The starting design is a 63-residue minibinder that lays its second strand along a strand of its target, a ubiquitin-like domain-containing protein from Paenibacillaceae. All structures and effects here come from computer modelling of the interface, and none is confirmed by experiment.

Target sequence: MAVKKEQLVKVVNNMPVGGLGIDNQEGKIKILRKPGTSINVSHDDIWHIFNSCKMIQKGHLYIDDKSMRQELGLEDGDTVDVNSLSREELKEVVTAGNIEELKKLFGADLSQGTKEKIVILAREQYKESSIDAKILKLIETETGMPVAQENGEAVSDVNDVKSTKVPLKTK

Starting binder: MRKTFKDEDEENLLKYAKEWLSQGYVEDLNDVFFIIRPNDEGYTLTVLTEEELEDYADIELED

Binder V32 and F34 pair through backbone hydrogen bonds with the target strand carrying G19 and G21, while binder F33, I35 and L53 gather around target I31. The binder's first helix lies against target K54, K58, H60 and Q112, and its second offers E50 to target R33. Every mutation is made in the binder, on the best design so far, called the template.

Problem 1. What do E11D, I36V, E60D and D63N do to the starting design?

Solution. They give a predicted gain, and this mutant becomes the template. In the first helix, the shorter D11 keeps its hydrogen bond to the target Q112 backbone and adds packing against target S111 and Q112. In the tail, D60 now pairs with the backbone of target I29, and N63 bonds to that of target I31 while touching target I39. Strand position 36 stays marginal. A better anchored tail may help, but the pose also shifts, and no mutation can be credited alone.

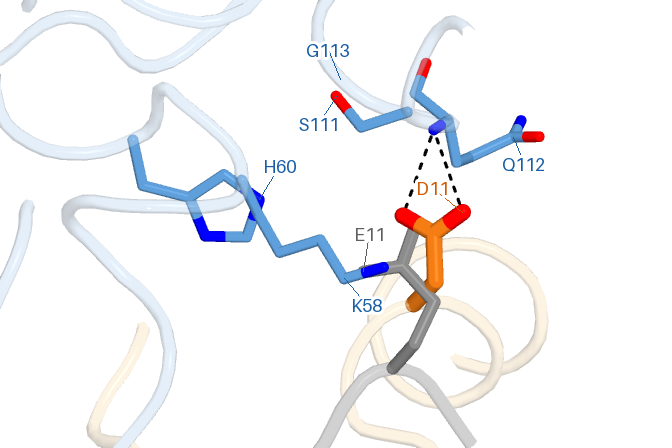
E11D is shown near target K58, S111 and Q112, with the old side chain gray, the new one orange and target residues blue. Dashes in these pictures mark polar contacts in a single prediction; the discussion ignores those that don't recur across predictions.

Problem 2. How does the template respond to L14T, R37E and P38A?

Solution. Computed binding drops sharply, so the template stays. Helix residue L14 had rested against target P16 and Q112, and strand residues R37 and P38 against target I29 and S52, respectively. The mutant cannot be placed reliably. Reduced nonpolar surface and the reversed charge are both possible causes.

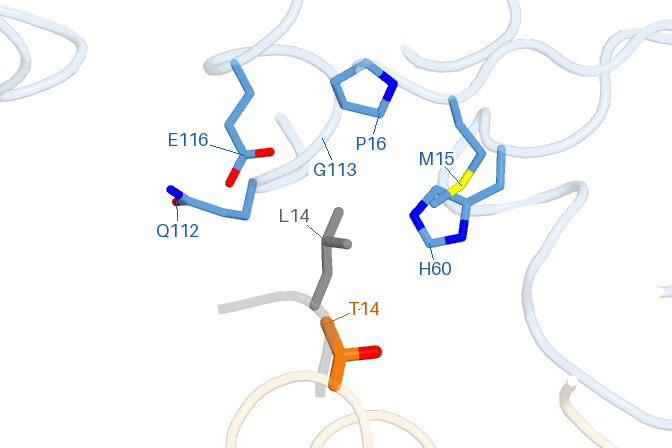
L14T is shown with target P16, H60 and Q112.

Problem 3. What follows from the loop mutations N30L and I59M?

Solution. The mutant ranks lower and is set aside. In the template, N30 hydrogen-bonds to the target G18 backbone and I59 leans on target I31. Leucine lacks a polar side chain, and methionine is more flexible than isoleucine, but without a dependable pose either explanation is conjecture.

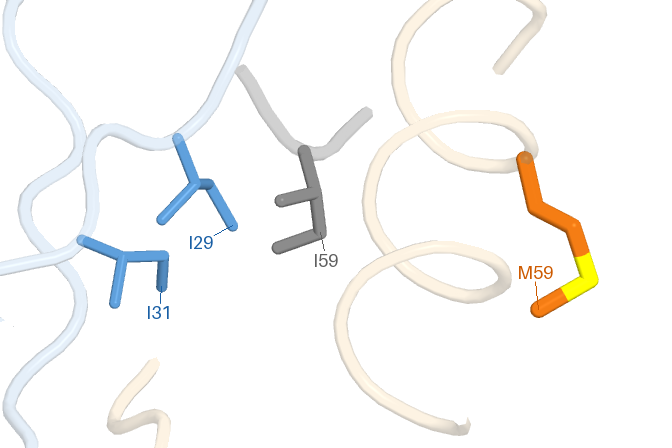
I59M is shown by target I29 and I31, with the mutant laid onto the template's pose.

Problem 4. Does removing two acids, through E10S and E50G, matter?

Solution. Predicted binding is essentially unchanged, and the template is retained. S10 gives up hydrogen bonds to the backbone of target K54 and M55, and G50 loses the salt bridge to target R33. Meanwhile, binder N30 and V36 pick up contacts with target V17 and M55. Either these glutamates contribute little or the new packing compensates.

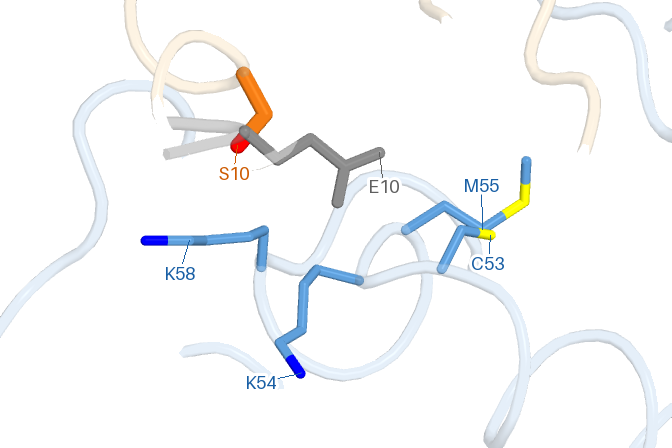
E10S is shown beside target K54, M55 and K58.

Problem 5. Where does a mutant with K18Q, F34Y and E50S rank?

Solution. It ranks about level and is not adopted. Q18, in the first helix, stays against target E116 and adds a hydrogen bond to target Q112. Y34 preserves the strand pairing and the contact with target M15, suggesting room for a hydroxyl. The bridge from position 50 to target R33 again disappears without evident cost.

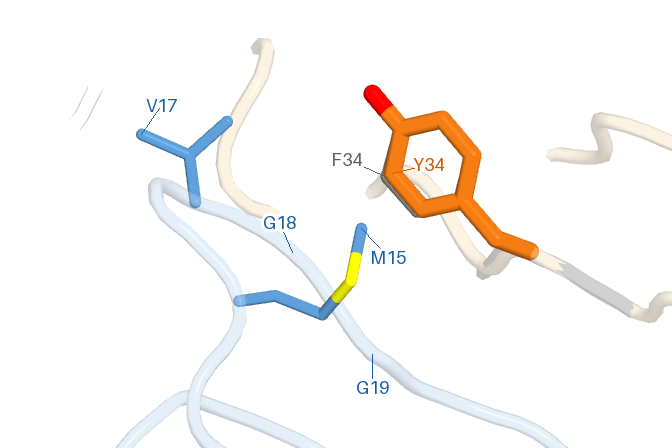
F34Y is shown with target M15, V17 and G19.

Problem 6. What is the effect of E50K with N63G?

Solution. There is a large predicted loss, and neither is kept. No trustworthy pose emerges. Since mutants with glycine or serine at 50 hold level, the missing salt bridge alone is an unlikely cause. Lysine may repel target R33, and glycine may loosen the tail where N63 had held target I31 and I39.

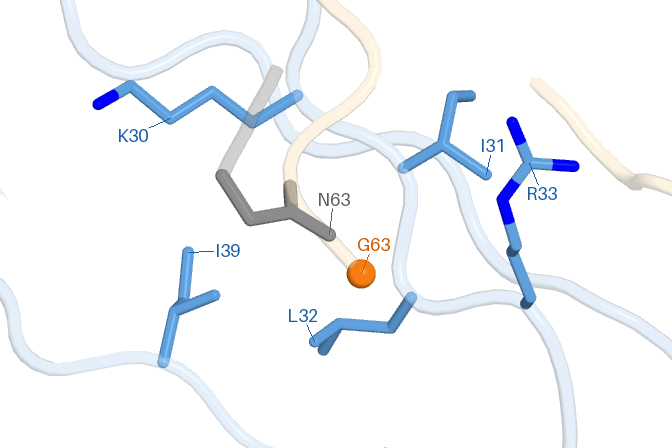
N63G is shown near target I31 and I39, with the mutant overlaid on the template's pose.

Problem 7. How do L29A, R37Q, Y43F and D60G fare together?

Solution. They rank far lower, leaving the template in place. The original residues touch widely separated sites: L29 meets target V17, R37 and D60 meet target I29, and Y43, on the third strand, meets target C53 and K54. Several supports may weaken at once, though the mutant's placement is too uncertain to say which matters.

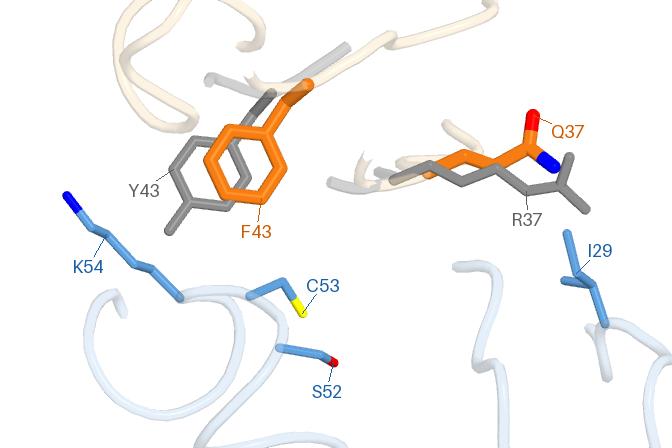
Y43F and R37Q are shown with target I29, C53 and K54.

Problem 8. What happens with E10L, N30Q and D60L?

Solution. Predicted binding is reduced, and the mutant is dropped. Each replaced residue had hydrogen-bonded to the target backbone: E10 at K54 and M55, N30 at G18, and D60 at I29. The model finds no convincing arrangement for the mutant, so the loss cannot be assigned to one position.

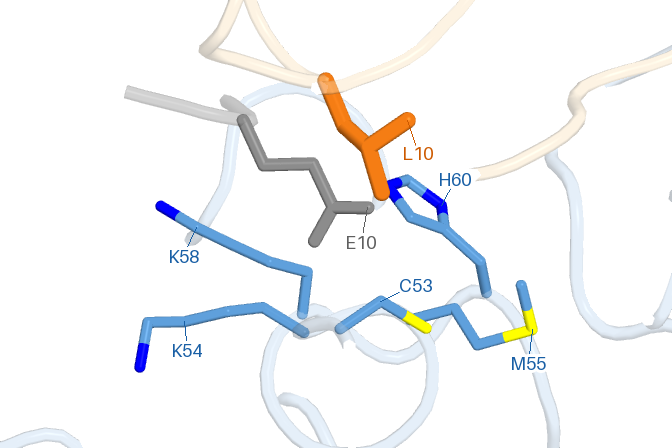
E10L is shown among target K54, M55, K58 and H60.

Problem 9. What comes of E50I and L53Q in the second helix?

Solution. Computed binding goes down steeply, and the template stands. L53 had covered target I31, a nonpolar side chain that polar glutamine should suit less well. Isoleucine at 50 also cannot form the bridge to target R33, although other mutants manage without it. That casts suspicion on L53Q, but there is no reliable structure to check.

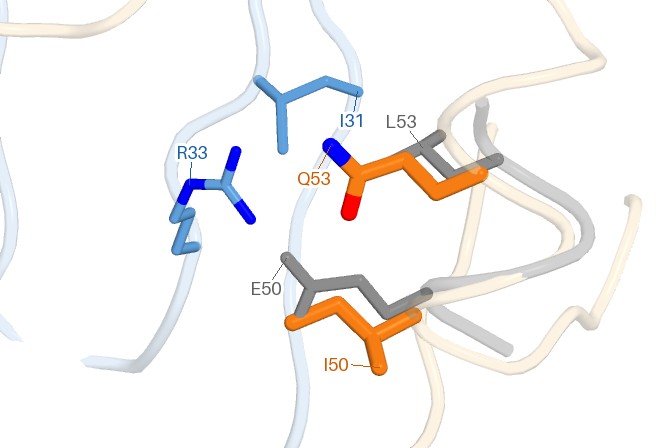
L53Q and E50I are shown next to target I31 and R33.

Problem 10. How do K15E, F33L and F34Y compare with the template?

Solution. Predicted binding is about the same, so they are not carried forward. E15 loses the helix's contact with target Q112 at that position. L33 still touches target G19 and I31, trading target R33 for L20, and Y34 maintains the strand pairing. Position 33 apparently accepts a nonpolar side chain without a ring.

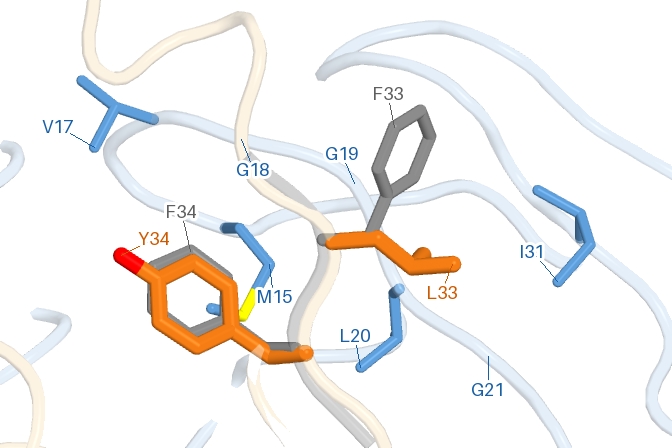
F34Y and F33L are shown with target M15, G19, L20 and I31.

Problem 11. What results from the tyrosine mutations D11Y, L29Y and F33Y?

Solution. The result is a predicted loss, and the template is unchanged. D11 had fitted against target K58, S111 and Q112, L29 against target V17, and F33 against target G19, I31 and R33. The larger side chains may crowd these sites, although the mutant's position remains unresolved.

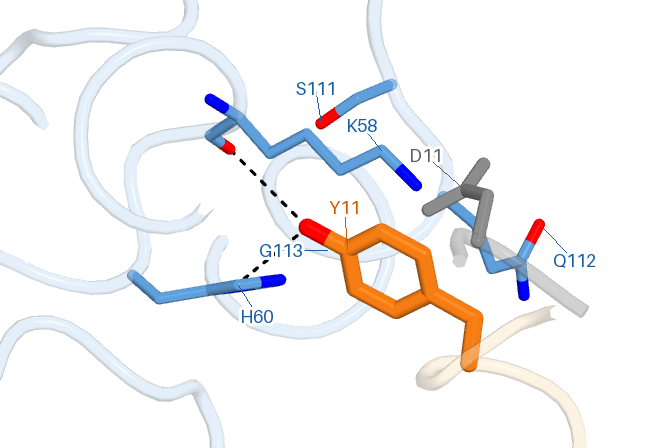
D11Y is shown near target K58, S111 and Q112.

Problem 12. What do F33E, F34Y and E50A do?

Solution. Predicted binding is greatly reduced, and the mutant is discarded. It has no credible pose, but Y34 and small residues at 50 have both appeared in neutral mutants. The likeliest cause is therefore F33E, which puts a charge where a ring had covered target G19 and I31.

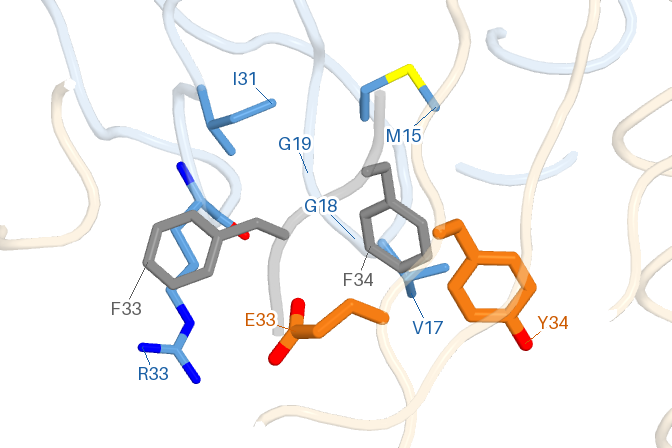
F34Y and F33E are shown with target M15, G19, I31 and R33.

Problem 13. How does pairing E10L with K15I in the first helix turn out?

Solution. It brings a large predicted gain and becomes the template. L10 exchanges glutamate's hydrogen bonds for packing against target K54, K58 and H60, plausibly exploiting the nonpolar stems of the lysines. I15 keeps the contact with target Q112 while shedding a positive charge. Elsewhere, binder F34 reaches target V17 and binder Y43 bonds to the target K54 backbone. E10L also appears in the lower-ranking mutant of Problem 8, so its companions evidently matter, and the credit belongs to the pair.

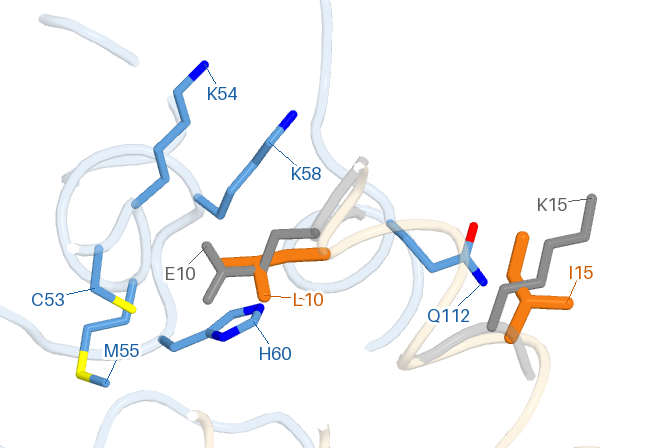
E10L and K15I are shown with target K54, K58, H60 and Q112.

Problem 14. What is the outcome of T44D and E62N?

Solution. Computed binding goes up, and both join the template. Neither position 44, on the third strand, nor position 62, in the tail, touches the target consistently before or after. The contacts do not explain this gain.

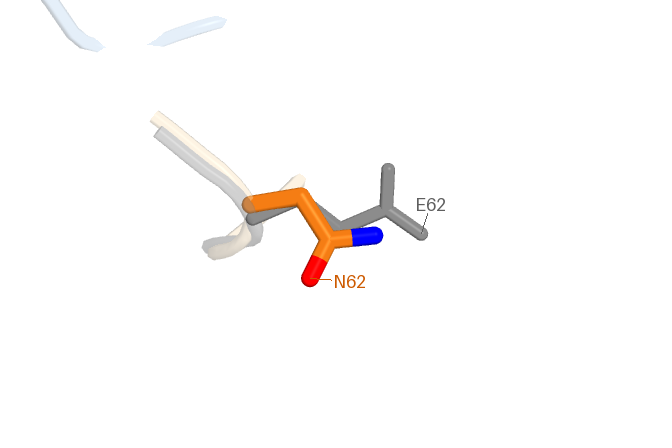
E62N is shown with no target residue close enough to draw.

Problem 15. Where do L29V and L53Y leave the design?

Solution. It ranks lower, so both leucines stay. The shorter V29 only grazes target V17, while Y53 still meets target I31. In the tail, I59 loses its packing with target I29, and D60 loses a salt bridge that the current template makes with target K30. Valine's short reach or a tail disturbed by the bulky tyrosine could be responsible.

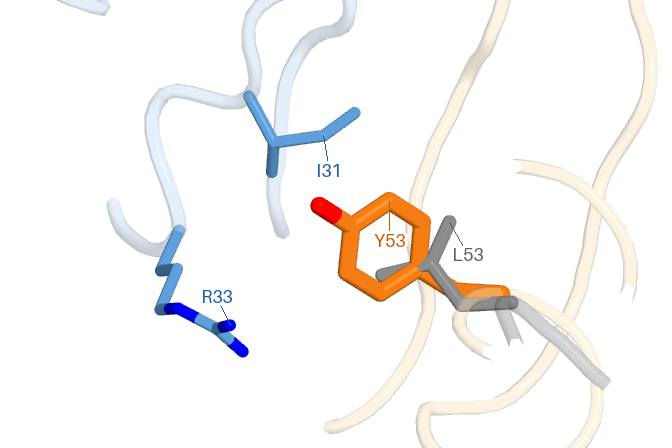
L53Y is shown beside target I31 and R33.

Problem 16. What if D11E, V36I and D60E restore three starting residues?

Solution. Computed binding goes down, and the reversions are rejected. I36 gains packing with target L20 and M55 and a backbone bond to target G21. However, E11 loses the template's salt bridge to target K58 and its contact with target S111, while E60 loses the pairing with target I29 and the bridge to target K30. Charge is conserved, so the shorter aspartates seem to offer a better fit.

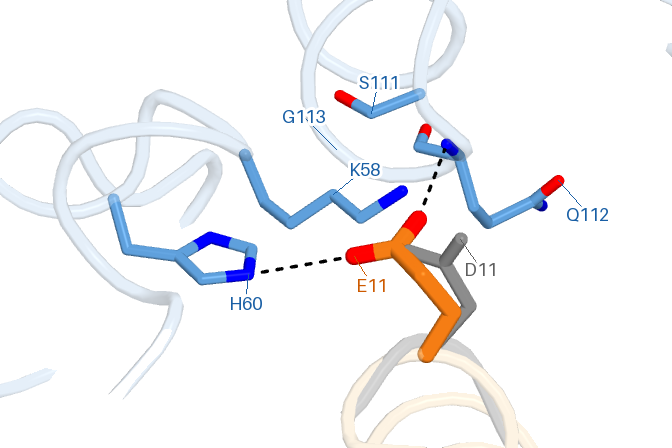
D11E is shown near target K58, H60 and Q112, with the old binder laid onto the new pose.

Problem 17. How do the loop mutations E8K, T49D and Y56M perform?

Solution. Predicted binding is improved, making this the template. Positions 8 and 49 have no lasting target contact in either form, and M56 gives up the tyrosine's contact with target I29. That contact appears dispensable, but the interface offers no clear reason for the improvement.

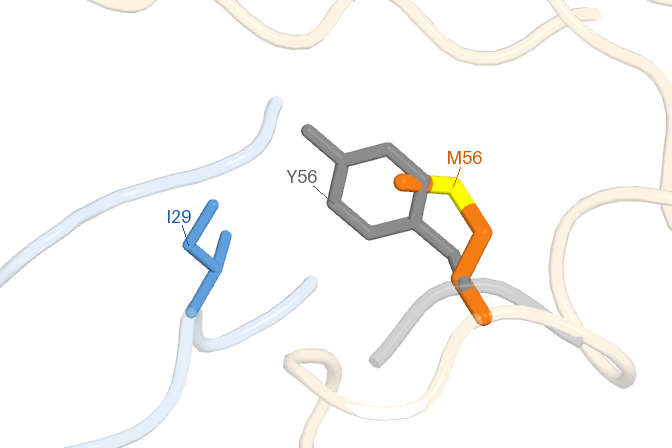
Y56M is shown with target I29.

Problem 18. What is the combined effect of L10E, L29E, D58E and N63D?

Solution. The mutant ranks far lower and is not kept. E10 bonds to the target K54 backbone but loses leucine's packing with target K58 and H60. D63 lets go of target K30 and I31, perhaps because its side chain cannot donate a hydrogen bond as asparagine's can. E29 still touches target V17, and E58 retains backbone pairing with target I29. Binder V36 also loses its contact with target C53, and binder Y43 its bond to target K54. Positions 10 and 63 are plausible causes, though neither is tested alone.

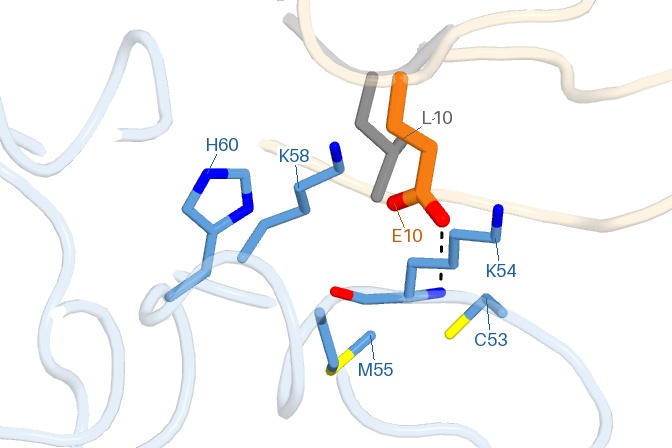
L10E is shown among target C53, K54, K58 and H60.

The best design overall is the mutant of Problem 17, which ranks far higher than the start. It carries E8K, E10L, E11D, K15I, I36V, T44D, T49D, Y56M, E60D, E62N and D63N.

Final binder: MRKTFKDKDLDNLLIYAKEWLSQGYVEDLNDVFFIVRPNDEGYDLTVLDEEELEDMADIDLNN

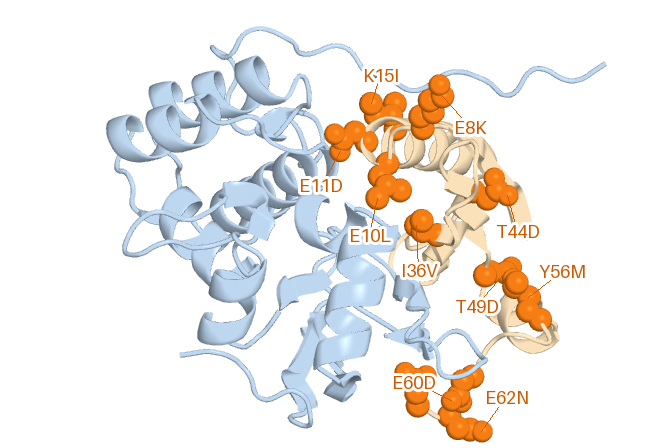
The final complex is shown with the target pale blue, the binder pale orange and the side chains that differ from the start as orange spheres.

For this target, the predictions favor a binder strand whose positions 32 and 34 pair with the backbone at target G19 and G21, with phenylalanine or tyrosine at 34 against target M15. Around it they favor nonpolar side chains: phenylalanine or leucine at 33, together with I35, L53 and I59, over target I31, and leucine at 29 beside target V17. In the first helix, the preferred combination is L10 against target K54, K58 and H60, a short acid at 11 near target K58, and I15 against target Q112. In the tail, it is D60 and N63, lying along target I29 to I31.

Position 50 can apparently do without its salt bridge when the replacement is glycine or serine. The changes to avoid, each inferred from mutants with several mutations, are a charge at 33, lysine at 50, glutamine or tyrosine at 53, longer acids at 11 and 60, and the loss of L10, L29 or N63.